# A minibinder for an Nmd3 N-terminal domain-containing protein

The target is an Nmd3 N-terminal domain-containing protein from Actinomycetota.

Target sequence: MKICSKCVAVFDGQKWVYDEEEYLRLKERGKAEVALCPGCDRLEKRRVDGVVHLRGGFLKEHREEALNLIRNVAEKKRRKNVAARIFELVEDGKGITVETTDHVLAERIGKEFEKAFSGKLDIKWLKKEEFVRVNWVREE

Starting binder: DESRRGRREVERRMQELYDRHAERLREAKRAAGGDRARLRIAAFDLLREYRRERRRLLREFRRQGLGRFAAEYETADAFEEAWFYIVFGVPPQ

This is the structural model for those sequences.
């Protein structure tokens, strides 16, 4: 049994999962090995496996909606895979750029934007690099 | 005239920023020696540094009354596209 040194992830011998109740139980007993879960490890090592470019004038009028969608998708994916984290989110004049520690998360963000807001979606899978580049654009 | 001088100054500063960071990226690629994971980490760190410097420079132009000459750079970034080609090569079709 391992517990994460930075979040509430617990390793059960086969996989890491978020389980705050079990985490607290193991921490109280003091017998669990302390380590970094895959998500916190990737963040510490600054590992980025996906990038999402969200562009276009639509975002200027729907900023909070867009940010909420990103957060919701990331939270849902993180519950299924502790390694799937947002490394950085940047807003600027071009729109929103999201860097992720997991390529599946980047792909999902793009697909959820297309589903929610339409627009044009392009997903480039760089299979040999295990990297995903996502471009989503909606002008109006 | 003054408009041409302002535009040339913005173009000069933006090209200088581009050239400097492109050279740093090429150096990082050489230093990685074919280690793709090492290159990826270093390249993203350089991209973040570039983004910070770019934002700072665009703010400076606005303070100096040169913002109108920098408008095209507010919504597009050719370096970021070049960065992807340098780091990952030609994308798959």

All structures and binding effects here are computed, not measured.

## Helix 2

Q: In round 1, is the binder's R36Q variant predicted to bind more strongly or more weakly than the starting design?

A: Neither; it looks equivalent and is not kept. The binder's R36 forms a salt bridge with target E129, whereas neutral glutamine only rests against it. That charge pair seems dispensable.

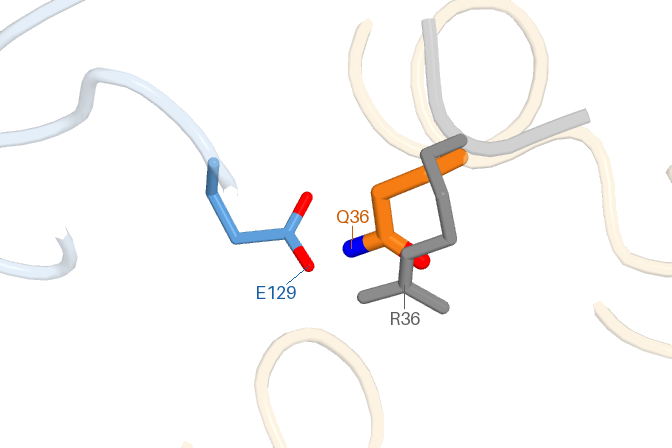
R36Q is shown beside target E129, with the old side chain gray, the new one orange and target residues blue. Each close-up shows one of several predicted models, with close polar atoms joined by dashes; the description keeps to bonds found in a majority of the models.

Q: Is round 2's R40Y+F84E+P92W predicted to strengthen or weaken binding?

A: To weaken it greatly, leaving no reliable pose. Binder R40 ordinarily pairs with target D49 and E129, hydrogen-bonds to the E129 backbone and lies against F131. On helix 4, binder F84 meets target V51, H53 and R133, while loop residue P92 has no lasting contact. Removing a paired charge or putting an acid on a partly greasy surface could each be costly.

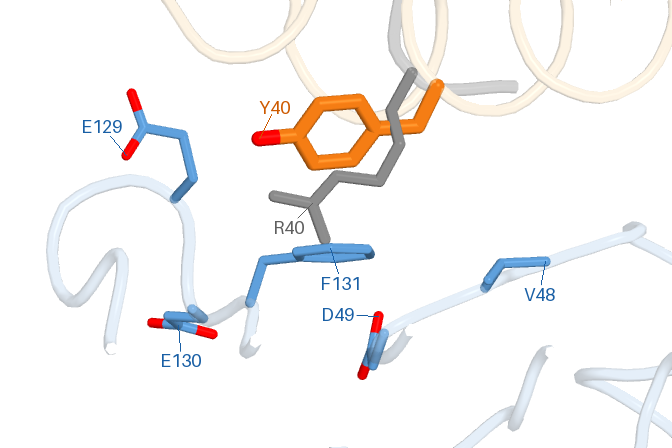
R40Y is shown with target D49, E129 and F131.

Q: Which is modelled to bind more tightly, round 3's D45N or the current lead?

A: The current lead; the variant cannot be placed with confidence. Binder D45 forms a salt bridge with target R46. Asparagine is similar in size but neutral, suggesting that the charge matters.

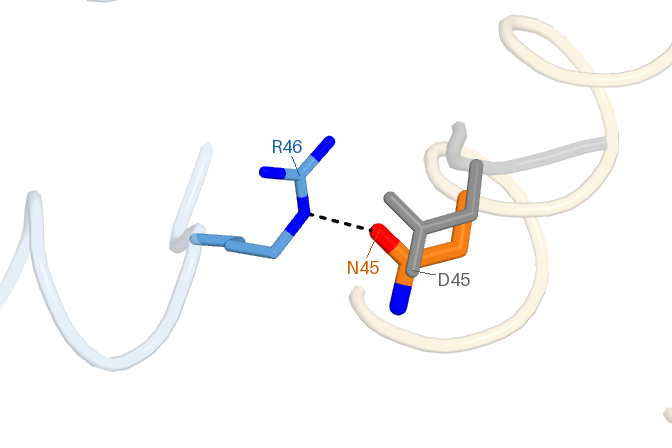
D45N is shown with target R46.

Q: Does round 4's R48K help the binder stick to the target?

A: No, predicted binding is far worse, with no dependable pose. Binder R48 lies against target F87 and pairs with E88 and E99, despite the like charge of target R46 nearby. Lysine keeps the charge, so arginine's broad, flat tip, able to engage several partners, is probably important.

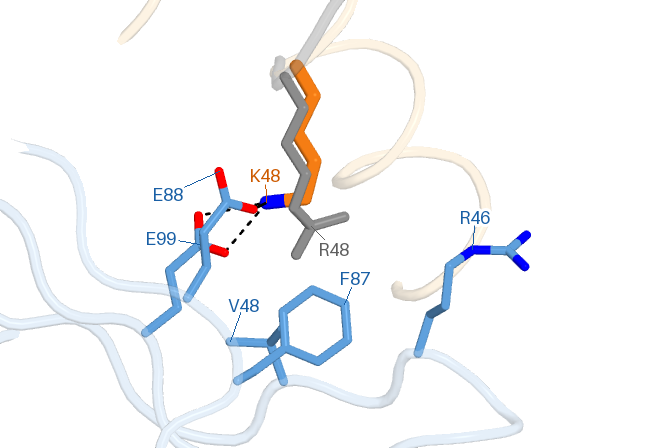
R48K is shown with target R46, F87, E88 and E99.

Q: In round 5, is F44M+R48K+P91I expected to be a stronger or weaker binder than the current lead?

A: Much weaker, and its placement is uncertain. In the lead, binder F44 nestles against target V48, E99 and F131, and loop residue P91 grazes target K124. R48K alone causes a large drop, so little can be inferred about the other replacements.

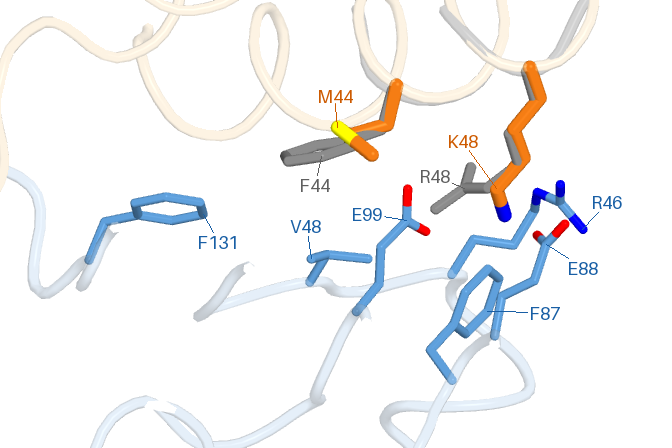
R48K and F44M are laid onto the earlier pose, near target V48, F87, E88, E99 and F131.

Q: Is round 6's D45E predicted to strengthen or weaken binding?

A: To strengthen it, and the variant becomes the current lead. Glutamate retains the packing and salt bridge with target R46, and its extra methylene may allow better geometry. Together with D45N, this points to a preference for an acid here.

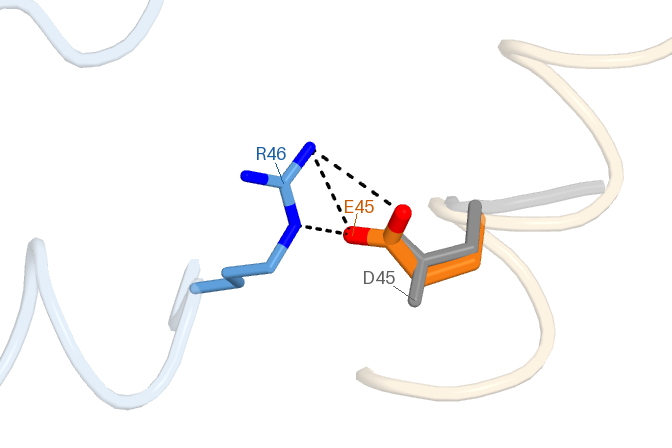
D45E is shown with target R46.

## Helix 4 and the tail

Q: Which is modelled to bind more tightly, round 7's F84L or the current lead?

A: The current lead, by a wide margin; the variant has no trustworthy pose. Binder F84 now sits against V51, F131 and R133 on the target's strands. Leucine is also hydrophobic but lacks a flat ring, which probably suits the neighboring aromatic and arginine side chains.

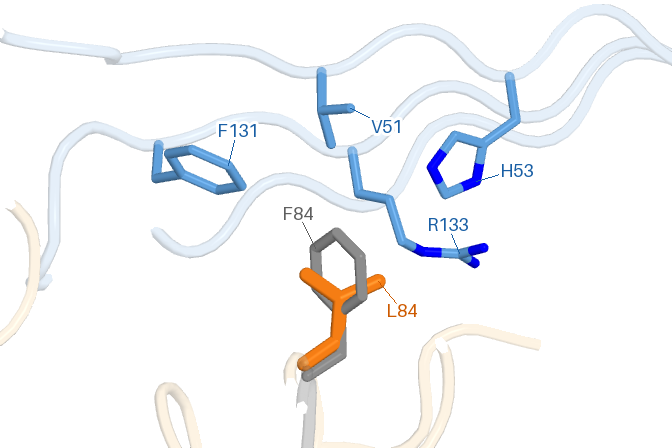
F84L is shown with target V51, H53, F131 and R133.

Q: Does round 8's P92S improve the binder's hold?

A: No, predicted binding stays roughly where it was, and the lead is unchanged. Neither proline nor serine at this tail position keeps steady contact with the target.

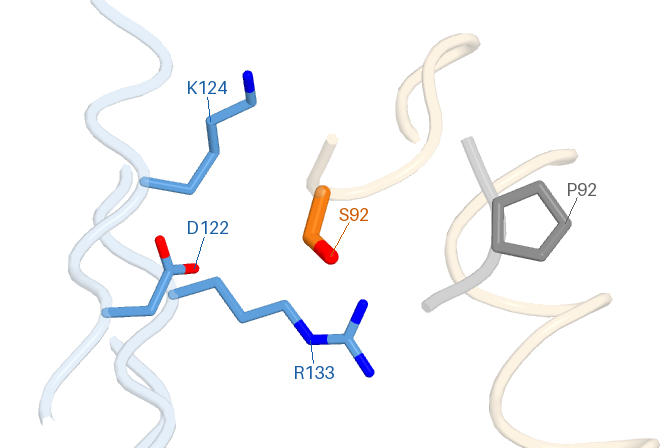
P92S is shown with the old binder laid onto the new pose, near target D122, K124 and R133.

Q: In round 9, is W83V predicted to make a stronger or weaker binder?

A: A stronger one, which takes over as the current lead. Neither side chain at this helix 4 position steadily touches the target, so the smaller valine presumably acts indirectly. Binder R40 gains a hydrogen bond to the backbone of target V48, binder R48 packs against target E99, and binder E74 meets target K94. Meanwhile, binder R36 and R40 stop packing against target E129, and R40 loses its salt bridge there.

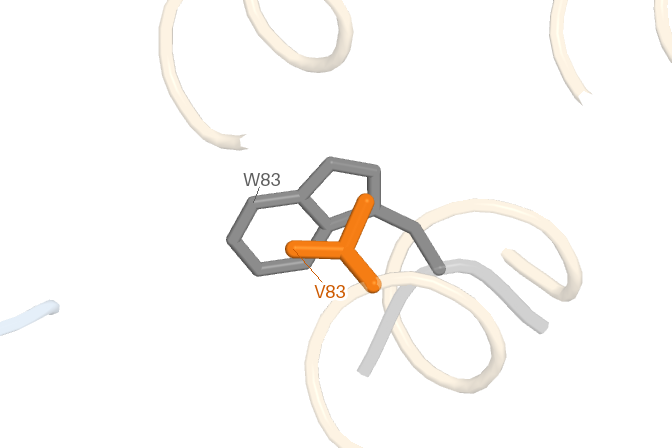
W83V is shown, with no target residue close enough to draw.

## The helices and loops together

Q: Is round 10's R48L+F84Y+V90L predicted to strengthen or weaken binding?

A: To weaken it sharply, with no convincing pose. Leucine cannot reproduce binder R48's salt bridge with target E99. Tyrosine adds a hydroxyl where binder F84 meets target L126, F131 and R133, while binder loop residue V90 only brushes L126. Round 4 makes position 48 a suspect, but the effects cannot be separated.

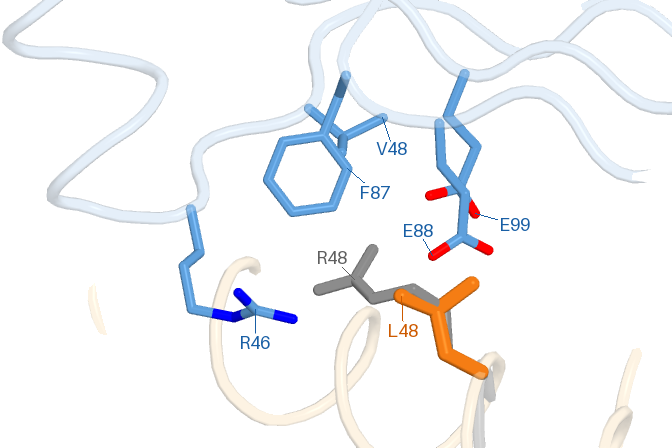
R48L is laid onto the earlier pose, near target R46, F87, E88 and E99.

Q: Which is modelled to bind more tightly, round 11's E23A+R24K+E74D or the current lead?

A: The current lead, by far; the variant adopts a different pose. Binder positions 23 and 24, on helix 1, make no sustained target contact in either design. Loop residue E74 rests against target K94, a contact the shorter aspartate lacks. That loss could be a cause or a consequence of the shift.

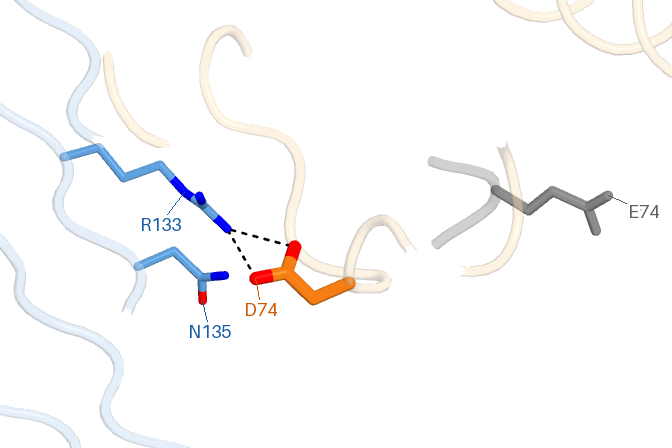
E74D is shown with the old binder laid onto the new pose, near target R133 and N135.

Q: Does round 12's A82L+I86E+P92S help the binder stick?

A: Yes, predicted binding improves, and all three replacements are carried forward. Positions 82 and 86 on helix 4, like 92 in the tail, have no steady target contact before or after. Elsewhere, binder R54 pairs with target D92, binder D77 pairs with target R55, and binder R48 packs against target E88. A subtle reseating is plausible. P92S alone made little difference on an earlier lead, but no single replacement can be credited.

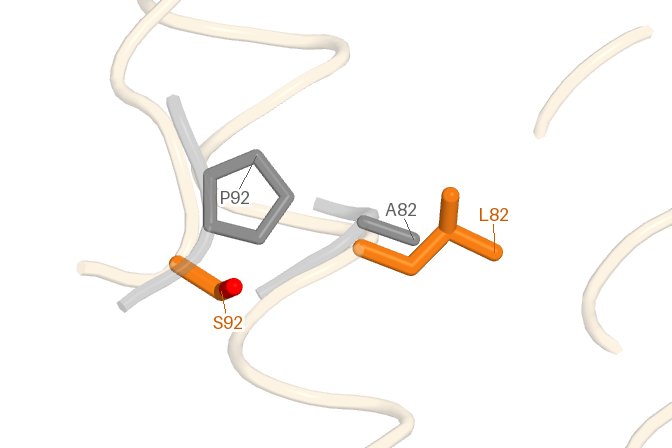
P92S and A82L are shown, with no target residue close enough to draw.

Q: In round 13, is I41T+A76L+F84L expected to be a stronger or weaker binder than the current lead?

A: A far weaker one. On helix 2, binder I41 skims target K45 and R46, and threonine skims only K45. Loop position 76 stays out of steady contact, and L84 keeps phenylalanine's partners. However, binder F44, R48 and R54 lose their contacts with target V48, E88 and D92, respectively, suggesting a wider loosening.

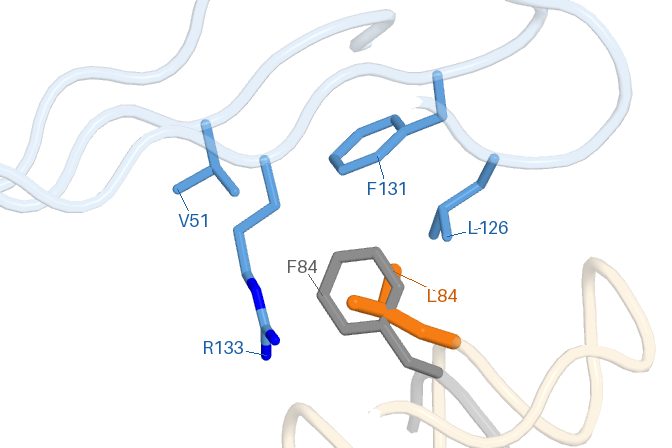
F84L is shown with target V51, L126, F131 and R133.

## Helix 4 and the loop before it

Q: Is round 14's F84L, on its own, predicted to strengthen or weaken the current lead's binding?

A: To weaken it greatly. Leucine still meets target F131 and R133 but no longer reaches L126. Binder R48 also leaves target E88, and binder R54 loses its salt bridge with target D92. This replacement could account for round 13's drop, and the ring may help seat the whole binder.

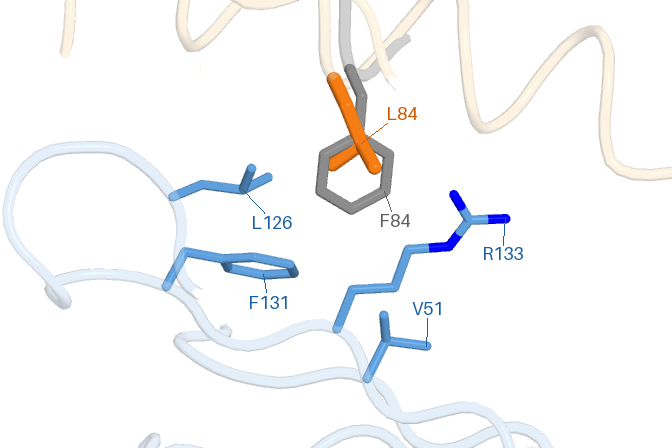
F84L is shown among target V51, L126, F131 and R133.

Q: Which is modelled to bind more tightly, round 15's A76L or the current lead?

A: The current lead. Neither alanine nor leucine steadily touches the target, yet neighboring binder T75 loses contact with target R55, and binder R54 parts from target D92. The added bulk may disturb the loop.

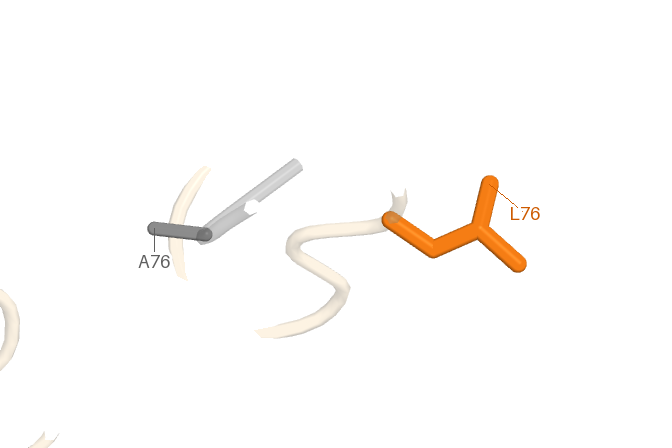
A76L is shown with the old binder laid onto the new pose and no target residue close enough to draw.

## Charged residues on helices 2 and 4

Q: Does round 16's R51M+E80D+E81A improve the binder's hold?

A: No, predicted binding is much worse, and no pose is reliable. In the lead, binder R51 pairs with target E99, binder E80 and E81 both pair with target R133, and E80 hydrogen-bonds to target H53. The replacements remove two charges and shorten another, probably disrupting this network, though their separate shares are unknown.

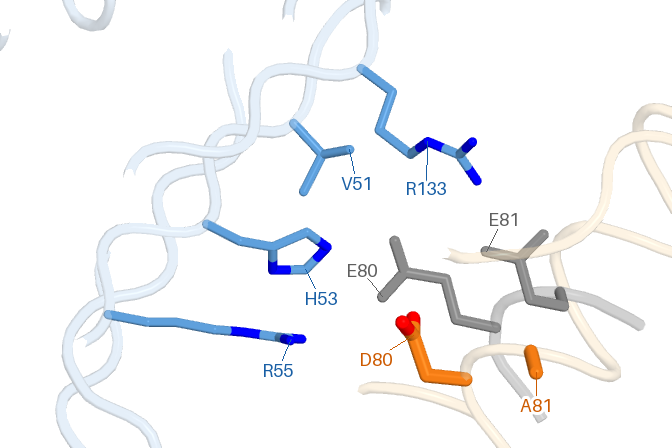
E80D and E81A are shown with target V51, H53, R55 and R133.

## The whole interface

The best design comes from round 12 and carries D45E+A82L+W83V+I86E+P92S. It is predicted to bind far better than the starting design, with a confidently modelled interface.

Final binder: DESRRGRREVERRMQELYDRHAERLREAKRAAGGDRARLRIAAFELLREYRRERRRLLREFRRQGLGRFAAEYETADAFEELVFYEVFGVPSQ

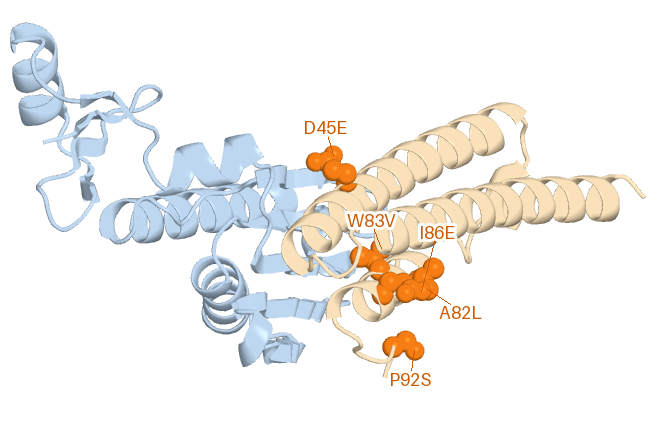
The final complex is shown with the target pale blue, the binder pale orange and side chains that differ from the start as orange spheres.

The predictions favor an interface carried by binder helices 2 and 4. The clearest preferences are phenylalanine at 84 against target L126, F131 and R133, arginine at 48 beside target F87, E88 and E99, and an acid at 45, preferably glutamate, facing target R46.

The modelled interface also uses binder F44 and F88 around target F131. Binder R40, R51 and R54 pair with target D49, E99 and D92, while binder D77 pairs with target R55, and binder E80 and E81 with target R133. None of these binder residues is tested alone, so their individual importance is less certain.

Binder positions 36 and 92 tolerate the replacements tried singly. Residues outside the contact surface still matter, with valine favored over tryptophan at 83. The predictions argue against asparagine at 45, lysine at 48 and leucine at 76 or 84: similar size, charge or hydrophobicity does not make a replacement safe on this target.